Designing a minibinder against a four-helix bundle protein

The target is a four-helix bundle protein from Gemmatimonadota, and the sequence used may be just one domain of it. The site spans several helices and nearby loops, mixing arginines and histidines with nonpolar patches.

Target sequence: MLPPVAPYERLAAWRLSYRLVLGVYDATDDFPKHELYGLTSQARRAAFSVVANIAEGSAKRGGPEFRRYLDVALGSITELEVALLLARDRRYLTVESWTALERLRNHAGAVLWRLYQAISRHGHQKP

Starting minibinder, 92 residues: SEDEEIAKLFLKLIKSKPPKSSNPKKYEKILGKFSDSALMQLDEEILEALGKAYASKDEDDDEEAEELIEFLSELVEIIDYILYERYYYDDD

This is the structural model for those sequences.
Amino acid sequence: MLPPVAPYERLAAWRLSYRLVLGVYDATDDFPKHELYGLTSQARRAAFSVVANIAEGSAKRGGPEFRRYLDVALGSITELEVALLLARDRRYLTVESWTALERLRNHAGAVLWRLYQAISRHGHQKP
Amino acid sequence: SEDEEIAKLFLKLIKSKPPKSSNPKKYEKILGKFSDSALMQLDEEILEALGKAYASKDEDDDEEAEELIEFLSELVEIIDYILYERYYYDDD
């Protein structure tokens, strides 16, 4: 029998955010070595924080707890936006690479935001 | 499965001719009838369509792409909540 999927794997918000993490790692592989513990680390940490918080929140009891984790994940989406903007302006990313990654970040952020809103609206529906 | 085939047909119809009202909440009851695997498959198809719509929007002020993005994003929202809710309330 195939093992059941994890709770977070069922959510489009998590799956799309995971693709974003992979994209950030790929894009930062070629950053200058002096950024390894600077912008490279900061971008990767922000991206990973998105998926980690969705996953951890989805395992918690109840919607209010999940909502708090989703709020942190949304903050990490914005932190990543700033990191990627700086990477573009420092020319660590071409405009084309930045545009593709920013599109993915915007897409993932939108899906995450809508999940956050859904959890906020329905957090008290079932006794 | 049969409901997975129905979900694919539903998505094809929606992607080619989104409802003029752009109110995906009217599909909530129908979506609630699909199995977990059918919903996850539908989510994947919607995410792919969203990616293409976002790319099309970047080309110019494509109001049609914007409307599709709003509709599909709300549809993903509904599906994600159903899948989340089922984990906590129907897994018993």

The binder meets the target with its third and fourth helices. All structures and binding outcomes here are computer predictions, with nothing measured in the lab. Every substitution is in the binder, and each mutant is compared with its parent, the best design up to that point.

1. What do Leu47Pro and Glu77Pro do together? They are predicted to be very harmful. In the parent, Leu47 rests against the target's Ala12 and Leu16, while Glu77 touches target Ala118 and forms salt bridges with Arg114 and Arg121. The mutant cannot be placed reliably on the target. Proline removes those side chains and lacks the backbone NH a helix needs, so either substitution could be responsible.

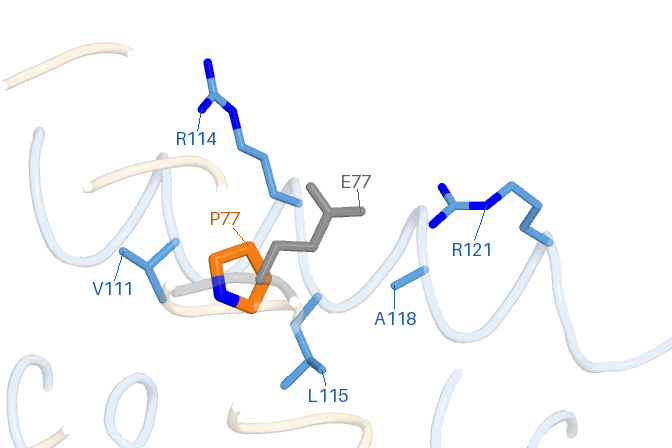
Glu77Pro near target Arg114, Ala118 and Arg121, with the old side chain gray, the new one orange and target residues blue. Here and below, any dashes link polar atoms that lie close in one sampled model; the text follows the consensus of the predictions, so the two can differ.

2. How does Asp80Phe fare? The calculation strongly disfavors it. Asp80, on helix 4, lies against target Leu11 and Ala12 and hydrogen bonds to the backbone of Ala12 and Ala13. With phenylalanine, no dependable binding arrangement emerges. The ring cannot replace those hydrogen bonds and is probably too bulky so near the target's main chain.

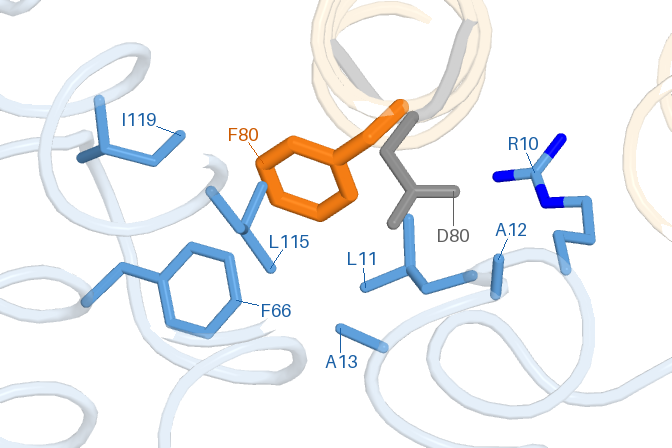
Asp80Phe laid onto the parent's pose, near target Leu11, Ala12 and Ala13.

3. What follows from Leu47Val with Glu74Val? The pair is predicted to be harmful. Val47 keeps target Leu16 but loses Ala12, as does the binder's Asp43. Position 74 only grazes target Arg114 before and after, and binder Val76 picks up target Val111. Valine's shorter reach at 47 is a plausible cause, though it is not tested alone.

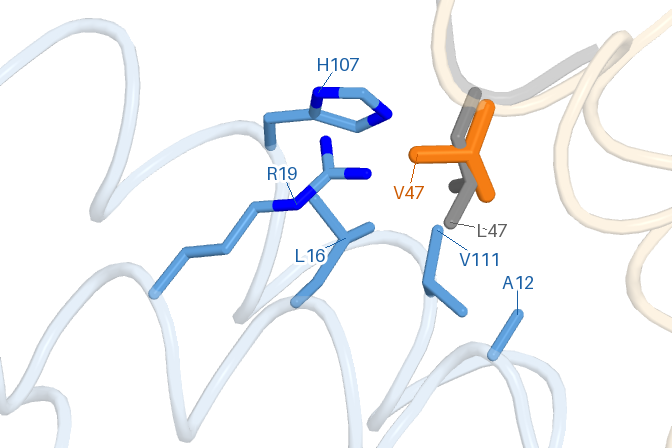
Leu47Val near target Ala12 and Leu16.

4. What about Leu47Met? It is disfavored by the calculation. Methionine touches target Ala12 and Leu16 just as leucine does, so the contacts do not explain the loss. Leucine's branched, less flexible shape may simply fit this nonpolar patch more snugly.

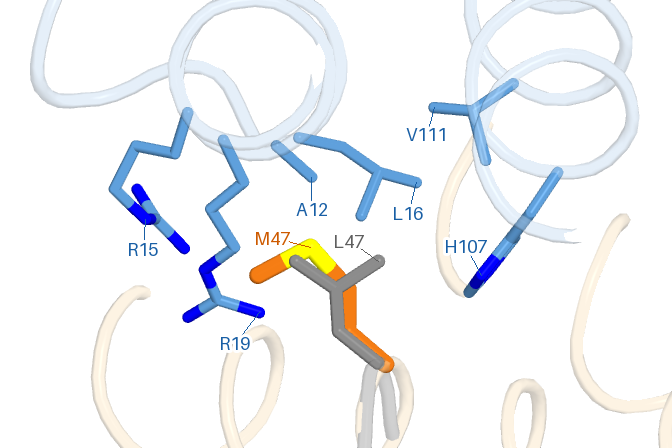
Leu47Met near target Ala12, Arg15 and Leu16.

5. How does Leu47Tyr compare? It is predicted to be very harmful. Leucine's fit against target Ala12 and Leu16 gives way to a complex with no trustworthy placement. A large, rigid ring with a polar tip probably cannot be accommodated here.

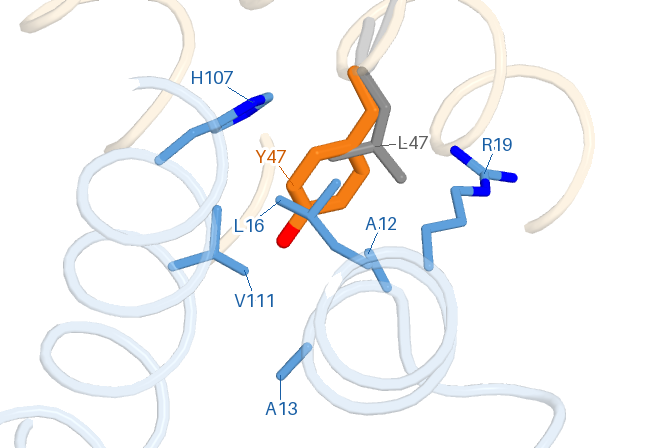
Leu47Tyr laid onto the parent's pose, near target Ala12, Leu16 and Arg19.

6. What happens when Leu50Phe accompanies Asp80Phe? The calculation strongly disfavors the combination. The parent's Leu50 leans on target His107 and its Asp80 grips the target backbone, but the mutant's position is uncertain. Asp80Phe does this by itself, so little is learned about Phe50.

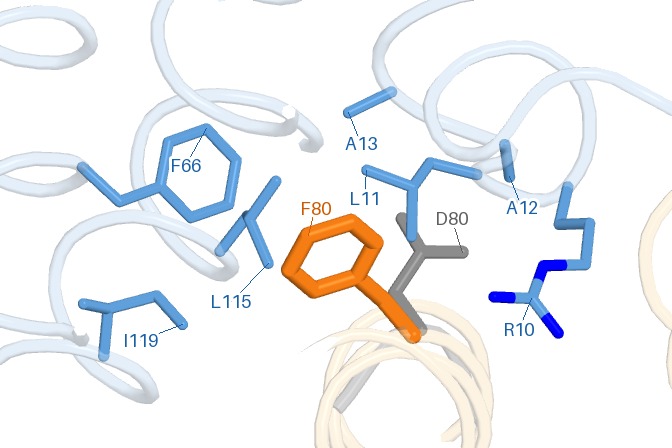
Asp80Phe laid onto the parent's pose, near target Arg10, Ala12 and Ala13.

7. What is the effect of Tyr87Glu? The prediction is that it does great harm. Like tyrosine, glutamate touches target Pro7, and it adds a salt bridge to target Arg10, while binder Val76 gains target Val111. These contacts do not account for the result. Perhaps an aromatic face covering proline is worth more than an ion pair competing with water.

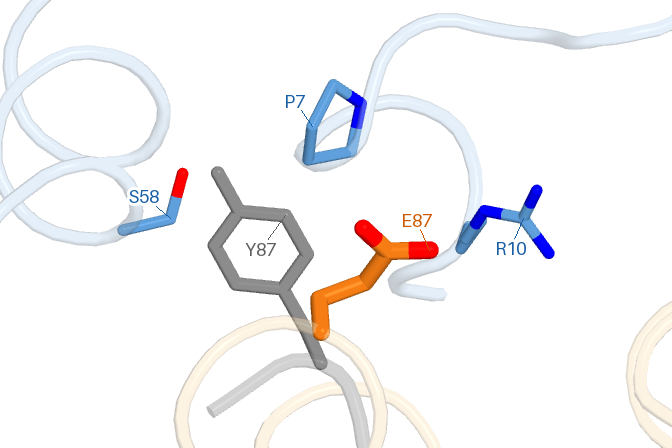
Tyr87Glu near target Pro7, Arg10 and Ser58.

8. Where do Met40Val and Tyr81Leu lead? Together they are predicted to be harmful. On helix 3, position 40 keeps target Arg10 but loses Val5. On helix 4, position 81 keeps target Ala118 and His122 but loses Ile119. Both side chains shrink and give up nonpolar contact, which may explain the decline, but their shares cannot be separated.

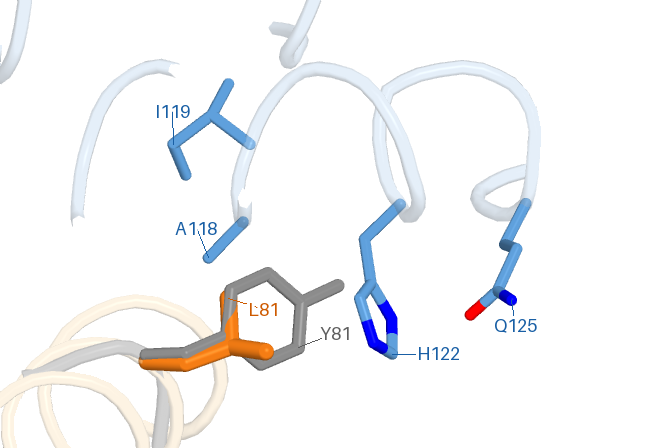
Tyr81Leu near target Ala118, Ile119 and His122.

9. What comes of Ser73Gly with Tyr84Trp? The calculation favors this mutant, which becomes the parent. Tyr84 hydrogen bonds to the backbone of target Gly63 and touches Phe66 and Ile119. Tryptophan gives up that bond, keeps Phe66 and Ile119, and spreads over Ser58, Gly62 and Gly63. Gly73 only brushes target Arg114, which serine rests against. Elsewhere, binder Val76 gains target Val111, binder Tyr87 gains target Lys60, and binder Met40 loses target Val5. Glycines leave their backbone open to a broad ring, making tryptophan an appealing explanation, though neither substitution is isolated.

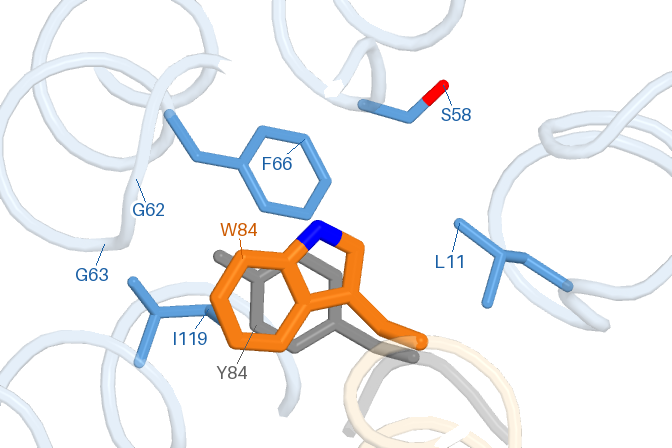
Tyr84Trp near target Ser58, Gly62, Gly63, Phe66 and Ile119.

10. How do Met40Lys and Glu74Pro fare? They are predicted to be very harmful. The parent's Met40 lies along target Arg10 and its Glu74 skims target Arg114, whereas the mutant finds no reliable position. Lysine brings positive charge beside an arginine, and proline may distort helix 4. Either could be the cause.

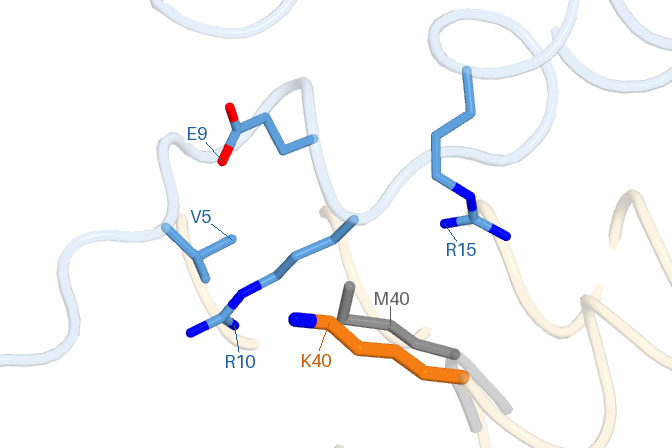
Met40Lys near target Val5, Arg10 and Arg15.

11. What do Leu47Phe and Tyr88Thr do? This pair is strongly disfavored by the calculation. Phe47 keeps target Leu16 but trades Ala12 for Arg19 and His107. Tyr88 covers target Lys60 and Gly62, while threonine only grazes Ser58 and Lys60. The binder's Asp43 also loses target Ala12, and its Tyr87 loses target Lys60. Given the tyrosine result at 47, ring bulk there is a reasonable suspect, though Thr88 may contribute.

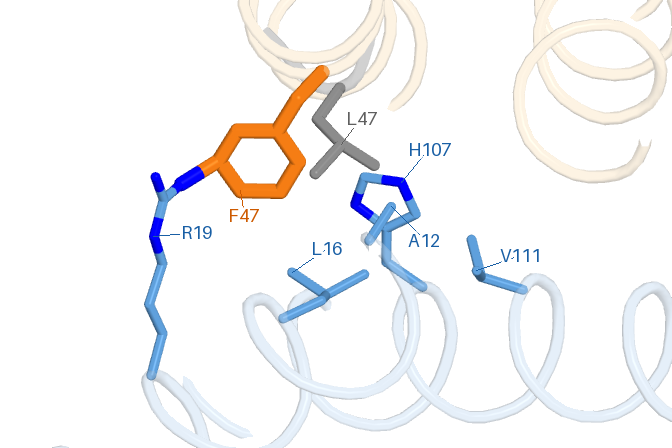
Leu47Phe near target Ala12, Leu16, Arg19 and His107.

12. What does Asp43Ser do on its own? It is predicted to be helpful and is carried into the new parent. In the outgoing parent, this helix 3 aspartate sits against target Ala12, while serine instead hydrogen bonds to target Arg15. Binder Tyr54 gains contact with target Arg103, and binder Trp84 loses target Ser58. A small hydroxyl may satisfy the arginine without the cost of holding a charge against nonpolar alanine.

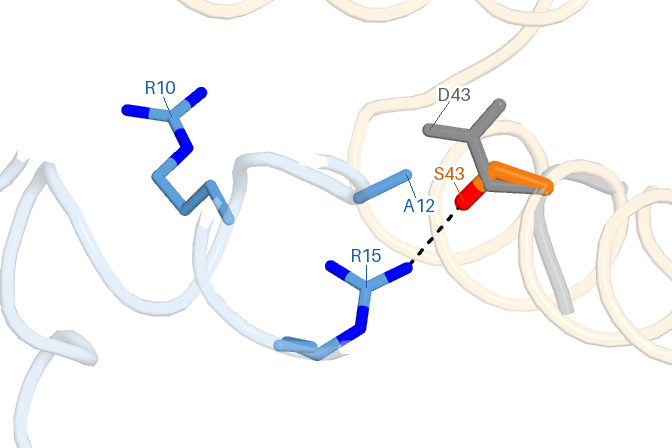
Asp43Ser near target Arg10, Ala12 and Arg15.

13. What changes with Glu85Leu? It is predicted to be harmless, with no gain, so the parent stays. Glu85 pairs with target Lys126 in the starting design but has no lasting contact in the current parent. Leucine finds none either, which likely explains the indifference.

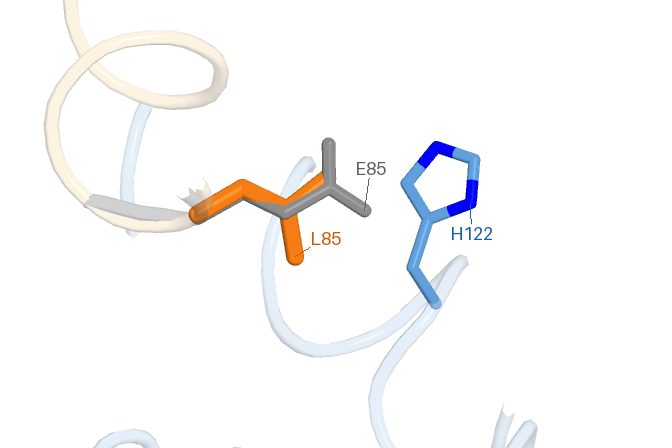
Glu85Leu near target His122.

14. How does Ile6Asp turn out? The calculation neither favors nor disfavors it, and it is not kept. Position 6 is on helix 1, away from the target, and neither side chain makes a steady contact. This says little about how the new charge affects the binder's own stability.

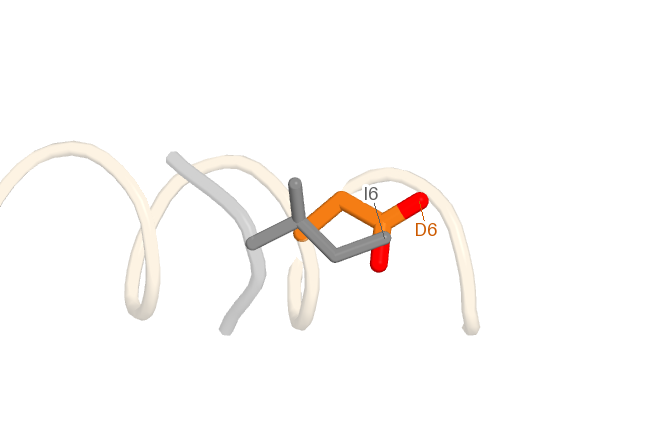
Ile6Asp, with no target residue close enough to be drawn.

15. What is the result of Asp58Glu? Predicted binding is essentially unchanged, and aspartate stays. Both acids reach from helix 3 to form a salt bridge with target Arg103, and the longer glutamate also lies against it. The charge pair seems to tolerate either length.

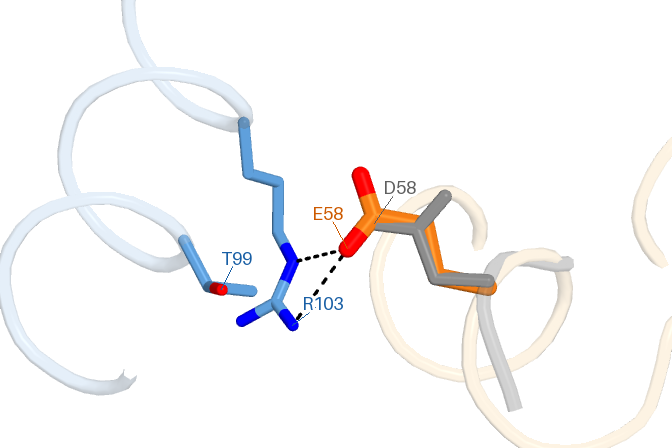
Asp58Glu near target Thr99 and Arg103.

16. What about Val76Ile with Glu85Leu? The pair is predicted to be harmless but no help, and is not adopted. Val76 now only skims target Ala12 and Val111, whereas isoleucine settles against Ala12. Position 85 again holds no steady contact. The extra methyl group at 76 apparently fits while adding little.

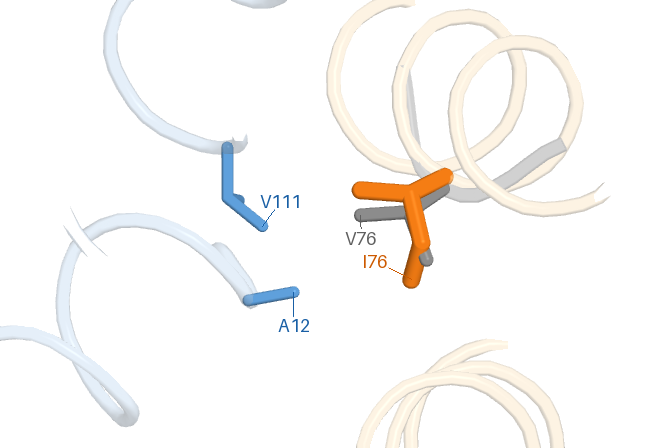
Val76Ile near target Ala12 and Val111.

17. How do Leu11Phe and Asp58Glu perform together? The calculation puts them about level with the parent, which is retained. The binder's position 11, on helix 1, has no sustained target contact with either side chain. Glu58 preserves the salt bridge to target Arg103, consistent with its neutral result alone.

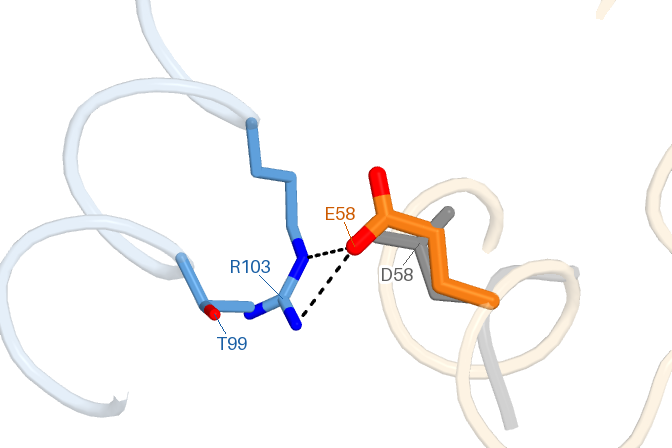
Asp58Glu near target Thr99 and Arg103.

18. What follows from Glu70Gln? It is predicted to be harmless, without enough benefit to be kept. Glu70, on helix 4, has a salt bridge and a backbone hydrogen bond with target Arg114. Glutamine holds that arginine by hydrogen bonding alone, and binder Asp90 gains a backbone hydrogen bond with target Lys60. The charge at 70 appears dispensable, perhaps because binder Glu77 also pairs with Arg114.

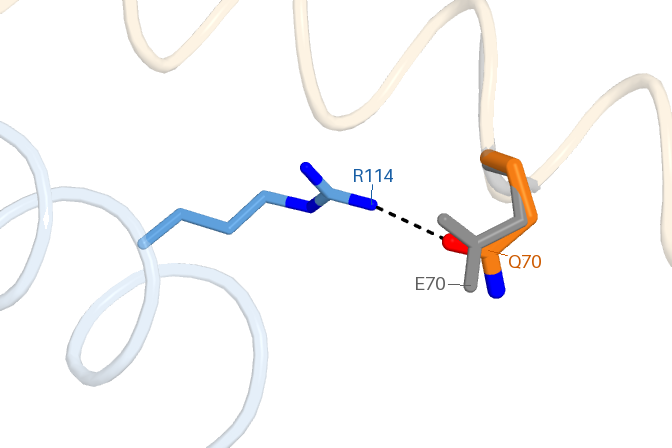
Glu70Gln near target Arg114.

19. What do Leu50Ser and Tyr88Val do together? The calculation shows no clear preference, so the parent stands. Serine still touches target His107, as leucine does. Valine exchanges tyrosine's hold on target Lys60 and Gly62 for a light touch on Ser58 and Lys60. Meanwhile binder Trp84 regains target Ser58 and hydrogen bonds to its backbone, possibly compensating. That 88 can shrink here adds to the suspicion on Phe47 in mutant 11.

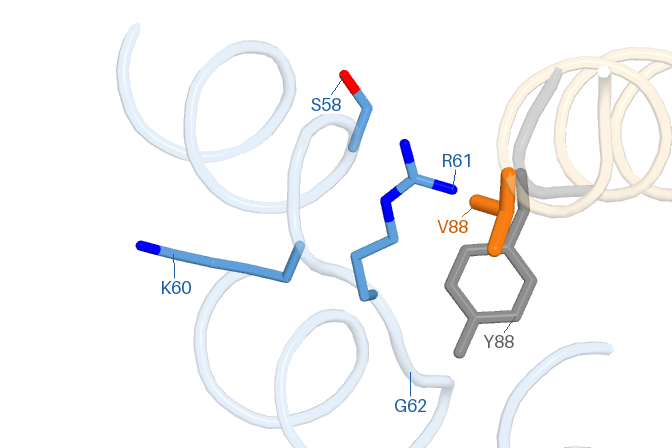
Tyr88Val near target Ser58, Lys60 and Gly62.

The best design overall is mutant 12, carrying Asp43Ser, Ser73Gly and Tyr84Trp. The calculation strongly favors it over the starting design and models its interface with confidence.

Final sequence: SEDEEIAKLFLKLIKSKPPKSSNPKKYEKILGKFSDSALMQLSEEILEALGKAYASKDEDDDEEAEELIEFLGELVEIIDYILWERYYYDDD

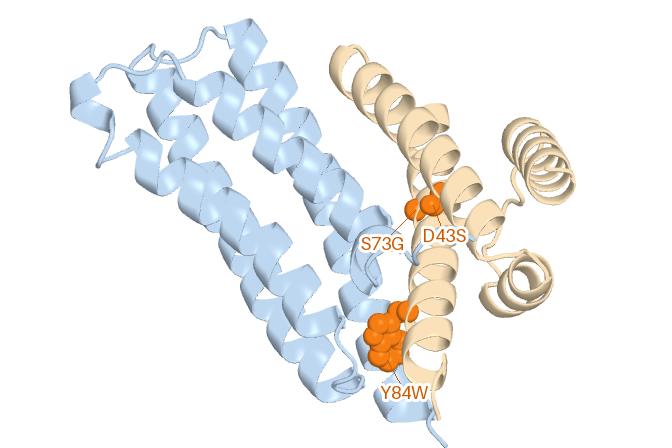
The whole final complex, with the target pale blue, the binder pale orange and side chains that differ from the start as orange spheres.

What does this target want from a binder? The predictions favor a close fit around target Ala12: leucine at binder position 47, aspartate at 80 to hydrogen bond the target backbone, and a small, neutral serine at 43 facing target Arg15. Along helix 4, they favor tyrosine at 87 over target Pro7 and, as a pair, tryptophan at 84 against the target's glycines and Phe66 with glycine at 73. Met40 and Tyr81 are worth retaining, though they are only tested in combinations.

Acidic binder residues meet the target's arginines in the modelled complex: Asp36 with Arg10, Glu44 with Arg15 and Arg19, Asp58 with Arg103, and Glu70 and Glu77 with Arg114, the latter also reaching Arg121. Position 58 accepts either acid and 70 accepts glutamine. The tested substitutions at 6, 11, 76 and 85 make little predicted difference, as does shrinking 50 and 88 together.

The predictions argue against aromatic rings at 47 and 80, methionine at 47 and glutamate at 87. Mutants with proline in an interface helix, valine at 47 or lysine at 40 are also disfavored, though always alongside another substitution. Even on this arginine-rich surface, the calculation appears to reward fit more than added negative charge.